Scientist: This site on nicotinamide-nucleotide adenylyltransferase mixes charged and polar groups on helices with loops that expose both backbone and nonpolar side chains. How does a nanobody pay for stripping water from such a surface?

The target sequence is MKRAFYVGRFQPFHYGHEKILNTIAEEVDEVVIGIGSAQKSHSTRDPFTAGERVEMVLKSLENFPIRHYIIPLQDVEYNALWVPHVKSMSPKFDVAYSNNPLVIQLFTEAGIEVRRPAMHERSIYSGTAIRKSMIESKNREWTEYVPPTVAEVIDEVGGICRIKRVSGNDE

The starting nanobody is EVQLQASGGGLVQAGGSLRLSCAASRSIFDFFPMGWYRQAPGKQRELVASILSSGKANYPDSVKGRFAISRDNAENTVYLQMNSLKPEDTAVYYCNTGSFGSPKFWGQGTQVTVSS

Predicted starting complex, target first:
């Protein structure tokens, strides 16, 4: 049995994240999914709470073929303490998946195997682009980039109104 | 535009076999998982098989060992081999793609009727 670790902010969870998780599901038996910067919410860059993001991920992974754990992870002040923090909050894992250079470096220095999942060549699946669409779009164009379950959570929490207000695009 | 075309349904005696196929109008197999769902009259749709691009398959207990999903990436087609069919397997069967929790793209259904 092999268990992976994969962390993202999921602001919001989108199809790019889901593609990486599908790659992980092909290679391992279980995955720990870290919700990064769990303490951040209600800002332009981080509009959703950790609880809301847990729900986005959980609902989007119904019928997912491997067992998964969803663990909110708040930031730590010292990067050198980040891997011990992750390990303290997570079930034991054998391999980390990431394309983030800092995450890769920190796990590598800790002696943990790191895999770099193949990047989707399209830039349309980015949290920054999706949040910009949420702020600027009049026709809900952002829904093309997220699972319908994520769109439902965003609507339930009034997410579009929230991000427009905190960004100063509220009229 | 994504189009999914399911075929291969029909009437079969209990204990018999059927093979369903689902052709996609464009190559979406490398990005999204593919699946088969079924819906019996008066019931909700339920997953009967899913498959990742690698060929890794997943089944609920109700069909495990009897149904087999496979894919042909060159032909953009998935298959559902259904063996040891029971009257309880009578339903409209749909192929789909997209998110696991809420598949975005659905094909037309194909009727499978299993007589006792």

Colleague: It has to replace the lost hydrogen bonds while fitting closely against the nonpolar parts. All the structures and binding outcomes here are computational predictions, not measured results. Numbering runs sequentially along each chain, without an antibody scheme.

At the start, the nanobody's CDR1 lies against the target's Tyr15 and Lys19, and CDR2 meets Ala25, Glu26 and Pro65. CDR3 reaches Glu18 and the stretch from Ser60 to Pro65.

Scientist: What happens with glycine in place of the binder's Ser53, in CDR2?

Colleague: That variant is expected to be a stronger binder, and it becomes the working design. Serine hydrogen-bonds to the target's Glu26, and glycine keeps a bond there through its backbone. Elsewhere, the binder's Phe100 gains a backbone bond to target Asn63 and its Lys104 bonds to the backbone of Thr143, while its Gly101 loses a bond to Glu62. Glycine's flexibility may let the nanobody settle more comfortably.

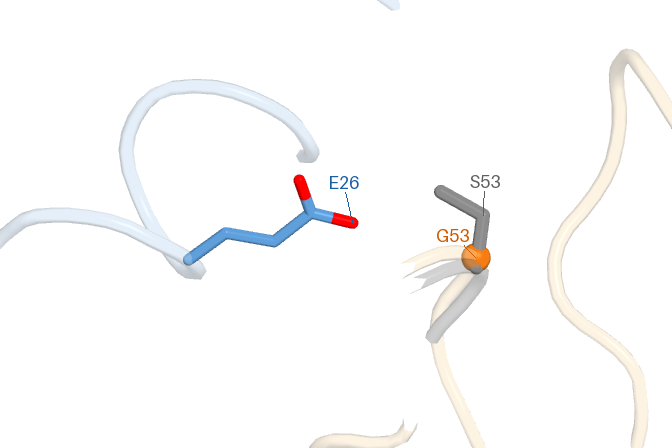
Glycine in place of Ser53 beside target Glu26, with the old side chain in gray, the new residue in orange and the target in blue. Throughout, dashed lines are the polar contacts of just the one model drawn; the text follows the consensus of the predictions, so the two can differ.

Scientist: And tyrosine in place of Gly98, in CDR3?

Colleague: The calculation strongly disfavors it. Glycine only grazes the target's Glu18, and with tyrosine the model finds no reliable binding arrangement. There may be no room for a ring here.

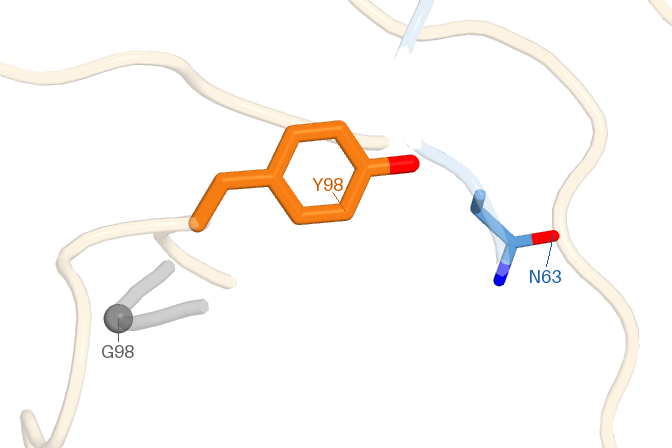
Tyrosine in place of Gly98, overlaid on the earlier design's pose, with target Asn63.

Scientist: What about phenylalanine in place of Asn58, in CDR2?

Colleague: Predicted binding is about the same, so the working design keeps asparagine. Either side chain rests on the target's Pro65. The binder's Lys56 gains contact with Glu26, but hydrogen bonds from its Ser54, Phe100 and Lys104 disappear, so gains and losses may cancel.

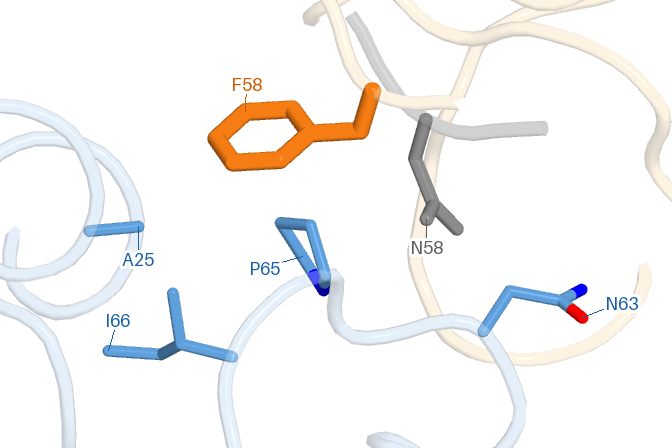
Phenylalanine in place of Asn58, with target Ala25, Asn63, Pro65 and Ile66.

Scientist: Take leucine in place of Phe100, in CDR3.

Colleague: A far weaker binder is expected. Phenylalanine lies against the target's Asn63, Phe64 and Pro65, while its backbone bonds to Glu18 and Asn63. With leucine, the complex cannot be placed with confidence. Both residues are hydrophobic, which suggests that the ring's broad, flat shape matters.

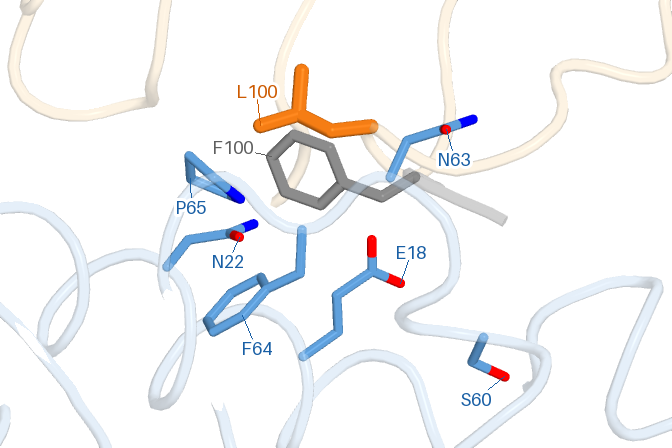
Leucine in place of Phe100, with target Glu18, Asn22, Ser60, Asn63, Phe64 and Pro65.

Scientist: How does valine in place of Gly98 fare?

Colleague: It is heavily disfavored by the calculation, with no dependable pose. Glycine's faint contact with target Glu18 explains little. Since valine and tyrosine both do badly, I infer that CDR3 needs either the empty space or a backbone shape that glycine adopts easily.

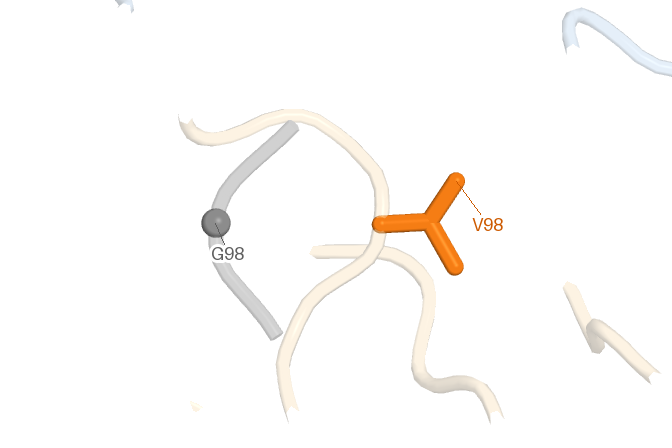
Valine in place of Gly98, overlaid on the earlier design's pose, with no target residue near enough to draw.

Scientist: Next door, what does proline in place of Ser99 do?

Colleague: It is expected to make a much weaker binder. Serine hydrogen-bonds to the target's Glu18 and the backbone of Ser60, and touches Pro147. The proline variant has no trustworthy pose. Proline lacks both a hydroxyl and a backbone NH, and it restricts the loop, any of which could be responsible.

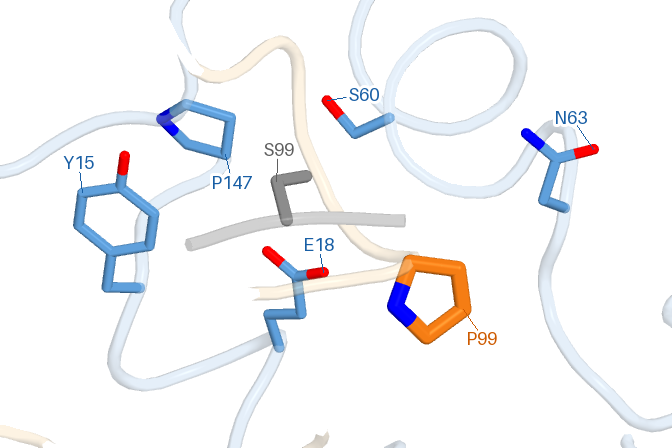
Proline in place of Ser99, overlaid on the earlier design's pose, with target Tyr15, Glu18, Ser60, Asn63 and Pro147.

Scientist: In CDR1, consider valine in place of Pro33.

Colleague: The calculation disfavors that by a wide margin. Proline just brushes the target's Asn22, yet valine leaves the docking uncertain. So slight a contact doesn't account for the result; perhaps the ring holds CDR1 in shape.

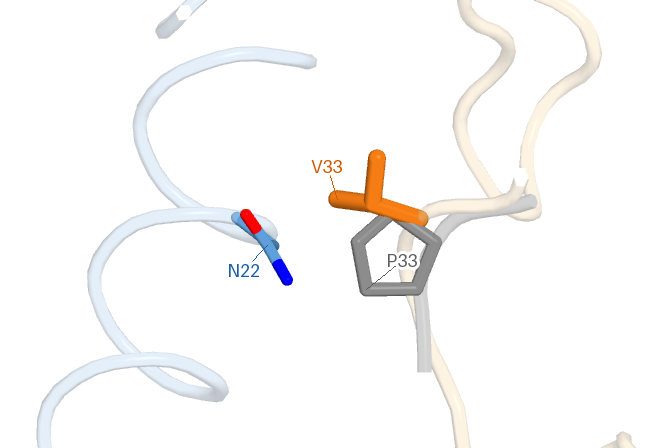
Valine in place of Pro33, with target Asn22.

Scientist: Suppose one step combines tyrosine in place of Phe31, tryptophan in place of Phe32, threonine in place of Pro33 and tyrosine in place of Phe100.

Colleague: Together they are expected to give a far weaker binder, and no convincing complex emerges. In the working design, Phe31 touches the target's Tyr15, Lys19, Glu121 and Tyr125, Phe32 touches Tyr15, and Phe100 covers Asn63 to Pro65. The larger side chains could crowd those surfaces, and Pro33 is lost again, but no single mutation can be blamed.

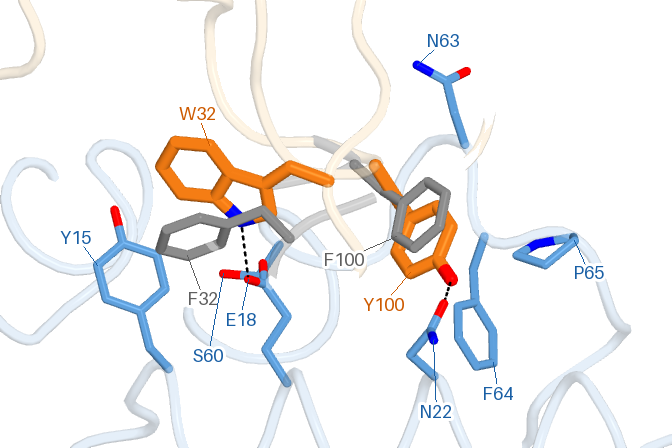
Tyrosine in place of Phe100 and tryptophan in place of Phe32, with target Tyr15, Glu18, Asn22, Ser60 and Asn63 to Pro65.

Scientist: What about leucine in place of Ile28, arginine in place of Lys56, phenylalanine in place of Asn58 and tryptophan in place of Phe100?

Colleague: This set is favored by the calculation, and all four mutations enter the working design. Position 28, in CDR1, has no steady target contact before or after. In CDR2, Arg56 keeps lysine's bond to the backbone of target Ala25, adds one to the backbone of Val28, lies along Glu26 and forms a salt bridge with Asp29. Phe58 reaches Ile66 as well as Pro65.

Trp100 retains phenylalanine's contacts, adds packing against the target's Glu18 and Leu61, and hydrogen-bonds to Asn22. Meanwhile, the binder's Leu47 loses contact with Asn63, and its Leu52 with Asn22. Arginine's several donors and tryptophan's larger ring with its NH plausibly suit this mixed surface, though the step isolates neither.

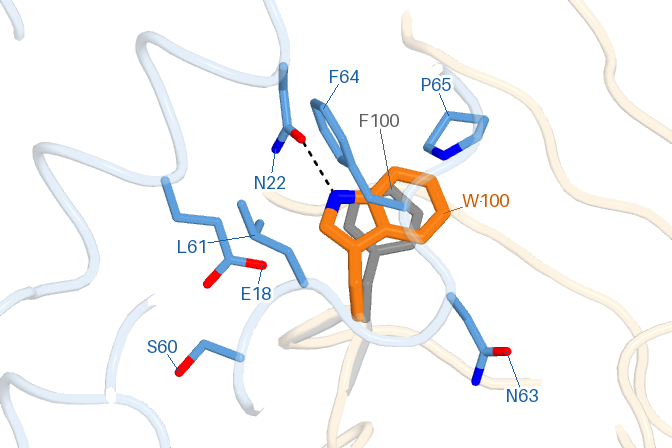
Tryptophan in place of Phe100, with target Glu18, Asn22, Ser60, Leu61 and Asn63 to Pro65.

Scientist: From there, how does proline in place of Ser54, in CDR2, compare?

Colleague: It is expected to be a much weaker binder. Serine holds the target's Glu26 through both backbone and side chain, whereas proline can donate no hydrogen bond and hardly reaches it. Bonds from the binder's Asp30 to Lys19 and its Tyr37 to Asn63 also go. The carboxylate probably needs serine's donors.

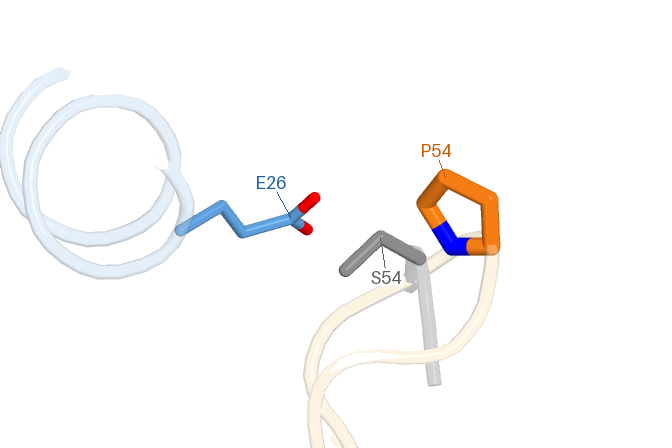
Proline in place of Ser54, with target Glu26.

Scientist: Now take tyrosine in place of each of Leu52, Gly53 and Ser99, with valine in place of Arg56.

Colleague: The calculation comes out strongly against that combination, and no firm pose remains. In the working design, Leu52 rests on the target's Ala25 and Glu26, Gly53 bonds to Glu26, and Ser99 to Glu18. Valine cannot reproduce arginine's hydrogen bonds or salt bridge, and the tyrosines may crowd the interface. Their separate effects are unknown.

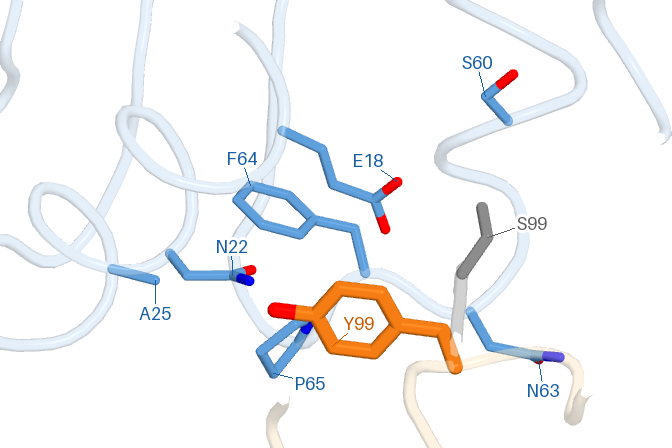
Tyrosine in place of Ser99, overlaid on the earlier design's pose, with target Glu18, Asn22, Ala25, Ser60 and Asn63 to Pro65.

Scientist: What does alanine in place of Phe58 give?

Colleague: A weaker binder is expected. Alanine still touches the target's Pro65 but no longer reaches Ile66, and restored contacts from the binder's Leu47 and Leu52 apparently don't compensate. The ring seems useful in this design, although it offered no advantage over asparagine earlier, when it touched only Pro65.

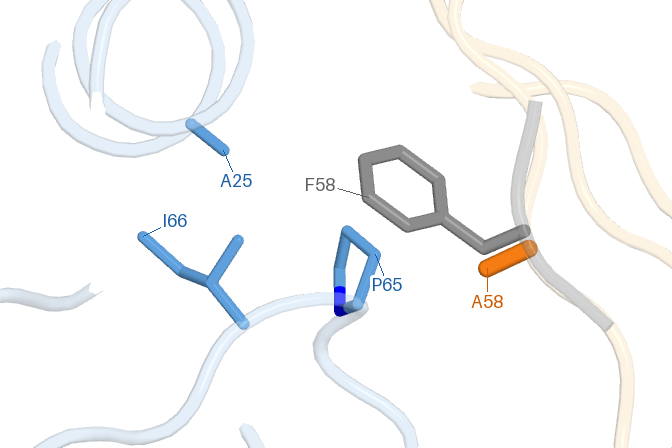
Alanine in place of Phe58, with target Ala25, Pro65 and Ile66.

Scientist: And aspartate in place of Phe58?

Colleague: That is sharply disfavored by the calculation, which settles on no credible pose. A carboxylate would be costly to bury against the target's Pro65 and Ile66. Similarly sized, neutral asparagine was tolerated in an earlier design, so charge is the likely problem.

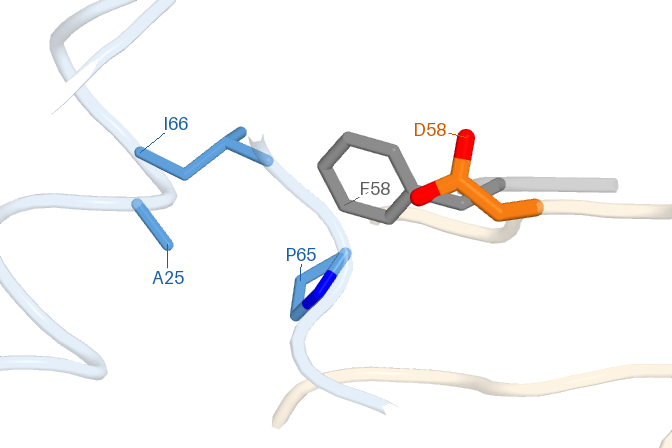
Aspartate in place of Phe58, with target Ala25, Pro65 and Ile66.

Scientist: How about alanine in place of Gly53, proline in place of Ser54, arginine in place of Gly101 and tyrosine in place of Ser102?

Colleague: The result is expected to be a far weaker binder, with its placement unresolved. Before the change, positions 53 and 54 bond to the target's Glu26, Gly101 pairs backbone to backbone with Ser60, and Ser102 touches Pro148. Pro54 was already very damaging alone and could suffice as an explanation, so this says little about the others.

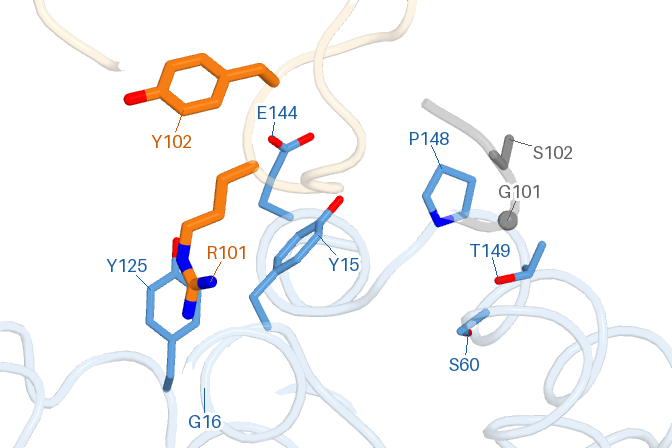
Arginine in place of Gly101 and tyrosine in place of Ser102, overlaid on the earlier design's pose, with target Tyr15, Gly16, Ser60, Tyr125, Glu144, Pro148 and Thr149.

Scientist: What happens with asparagine in place of Phe32, in CDR1?

Colleague: The calculation favors it, and it joins the working design. Phenylalanine's packing on the target's Tyr15 gives way to a hydrogen bond with Lys19, whose amino group suits an amide oxygen. The binder's Asp30 loses its bond to Lys19, and its Phe31 leaves Tyr15 and Lys19. However, its Leu47 returns to Asn63, and Trp100 now pairs with that residue's backbone. Part of the gain may come from this reseating.

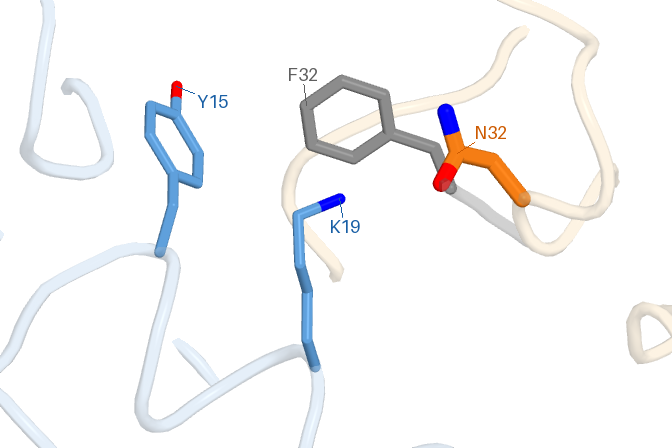
Asparagine in place of Phe32, with target Tyr15 and Lys19.

Scientist: Which design comes out best overall?

Colleague: That one, carrying Leu28, Asn32, Gly53, Arg56, Phe58 and Trp100. It is expected to be a far stronger binder than the starting nanobody, and its interface is modelled with confidence.

Its sequence is EVQLQASGGGLVQAGGSLRLSCAASRSLFDFNPMGWYRQAPGKQRELVASILGSGRAFYPDSVKGRFAISRDNAENTVYLQMNSLKPEDTAVYYCNTGSWGSPKFWGQGTQVTVSS

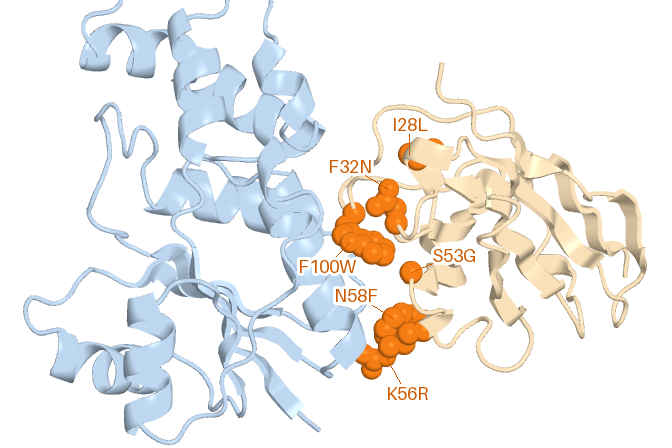
The final complex, with the target in pale blue, the binder in pale orange and the side chains that differ from the start as orange spheres.

Scientist: So what does this target want from a binder?

Colleague: The predictions favor a large aromatic at binder position 100, covering the target's Leu61 and Asn63 to Pro65, and another ring at 58 against Pro65 and Ile66. Around these they favor matched polar partners: Gly53 and Ser54 for target Glu26, Arg56 for Asp29 and nearby backbone, and Asn32 for Lys19. The case for Trp100 and Arg56 rests on a combined step.

They also favor keeping Pro33 and Gly98, despite their limited contacts. The things to avoid are added bulk at 98, proline at 54 or 99, leucine at 100, and a tiny or negatively charged side chain at 58.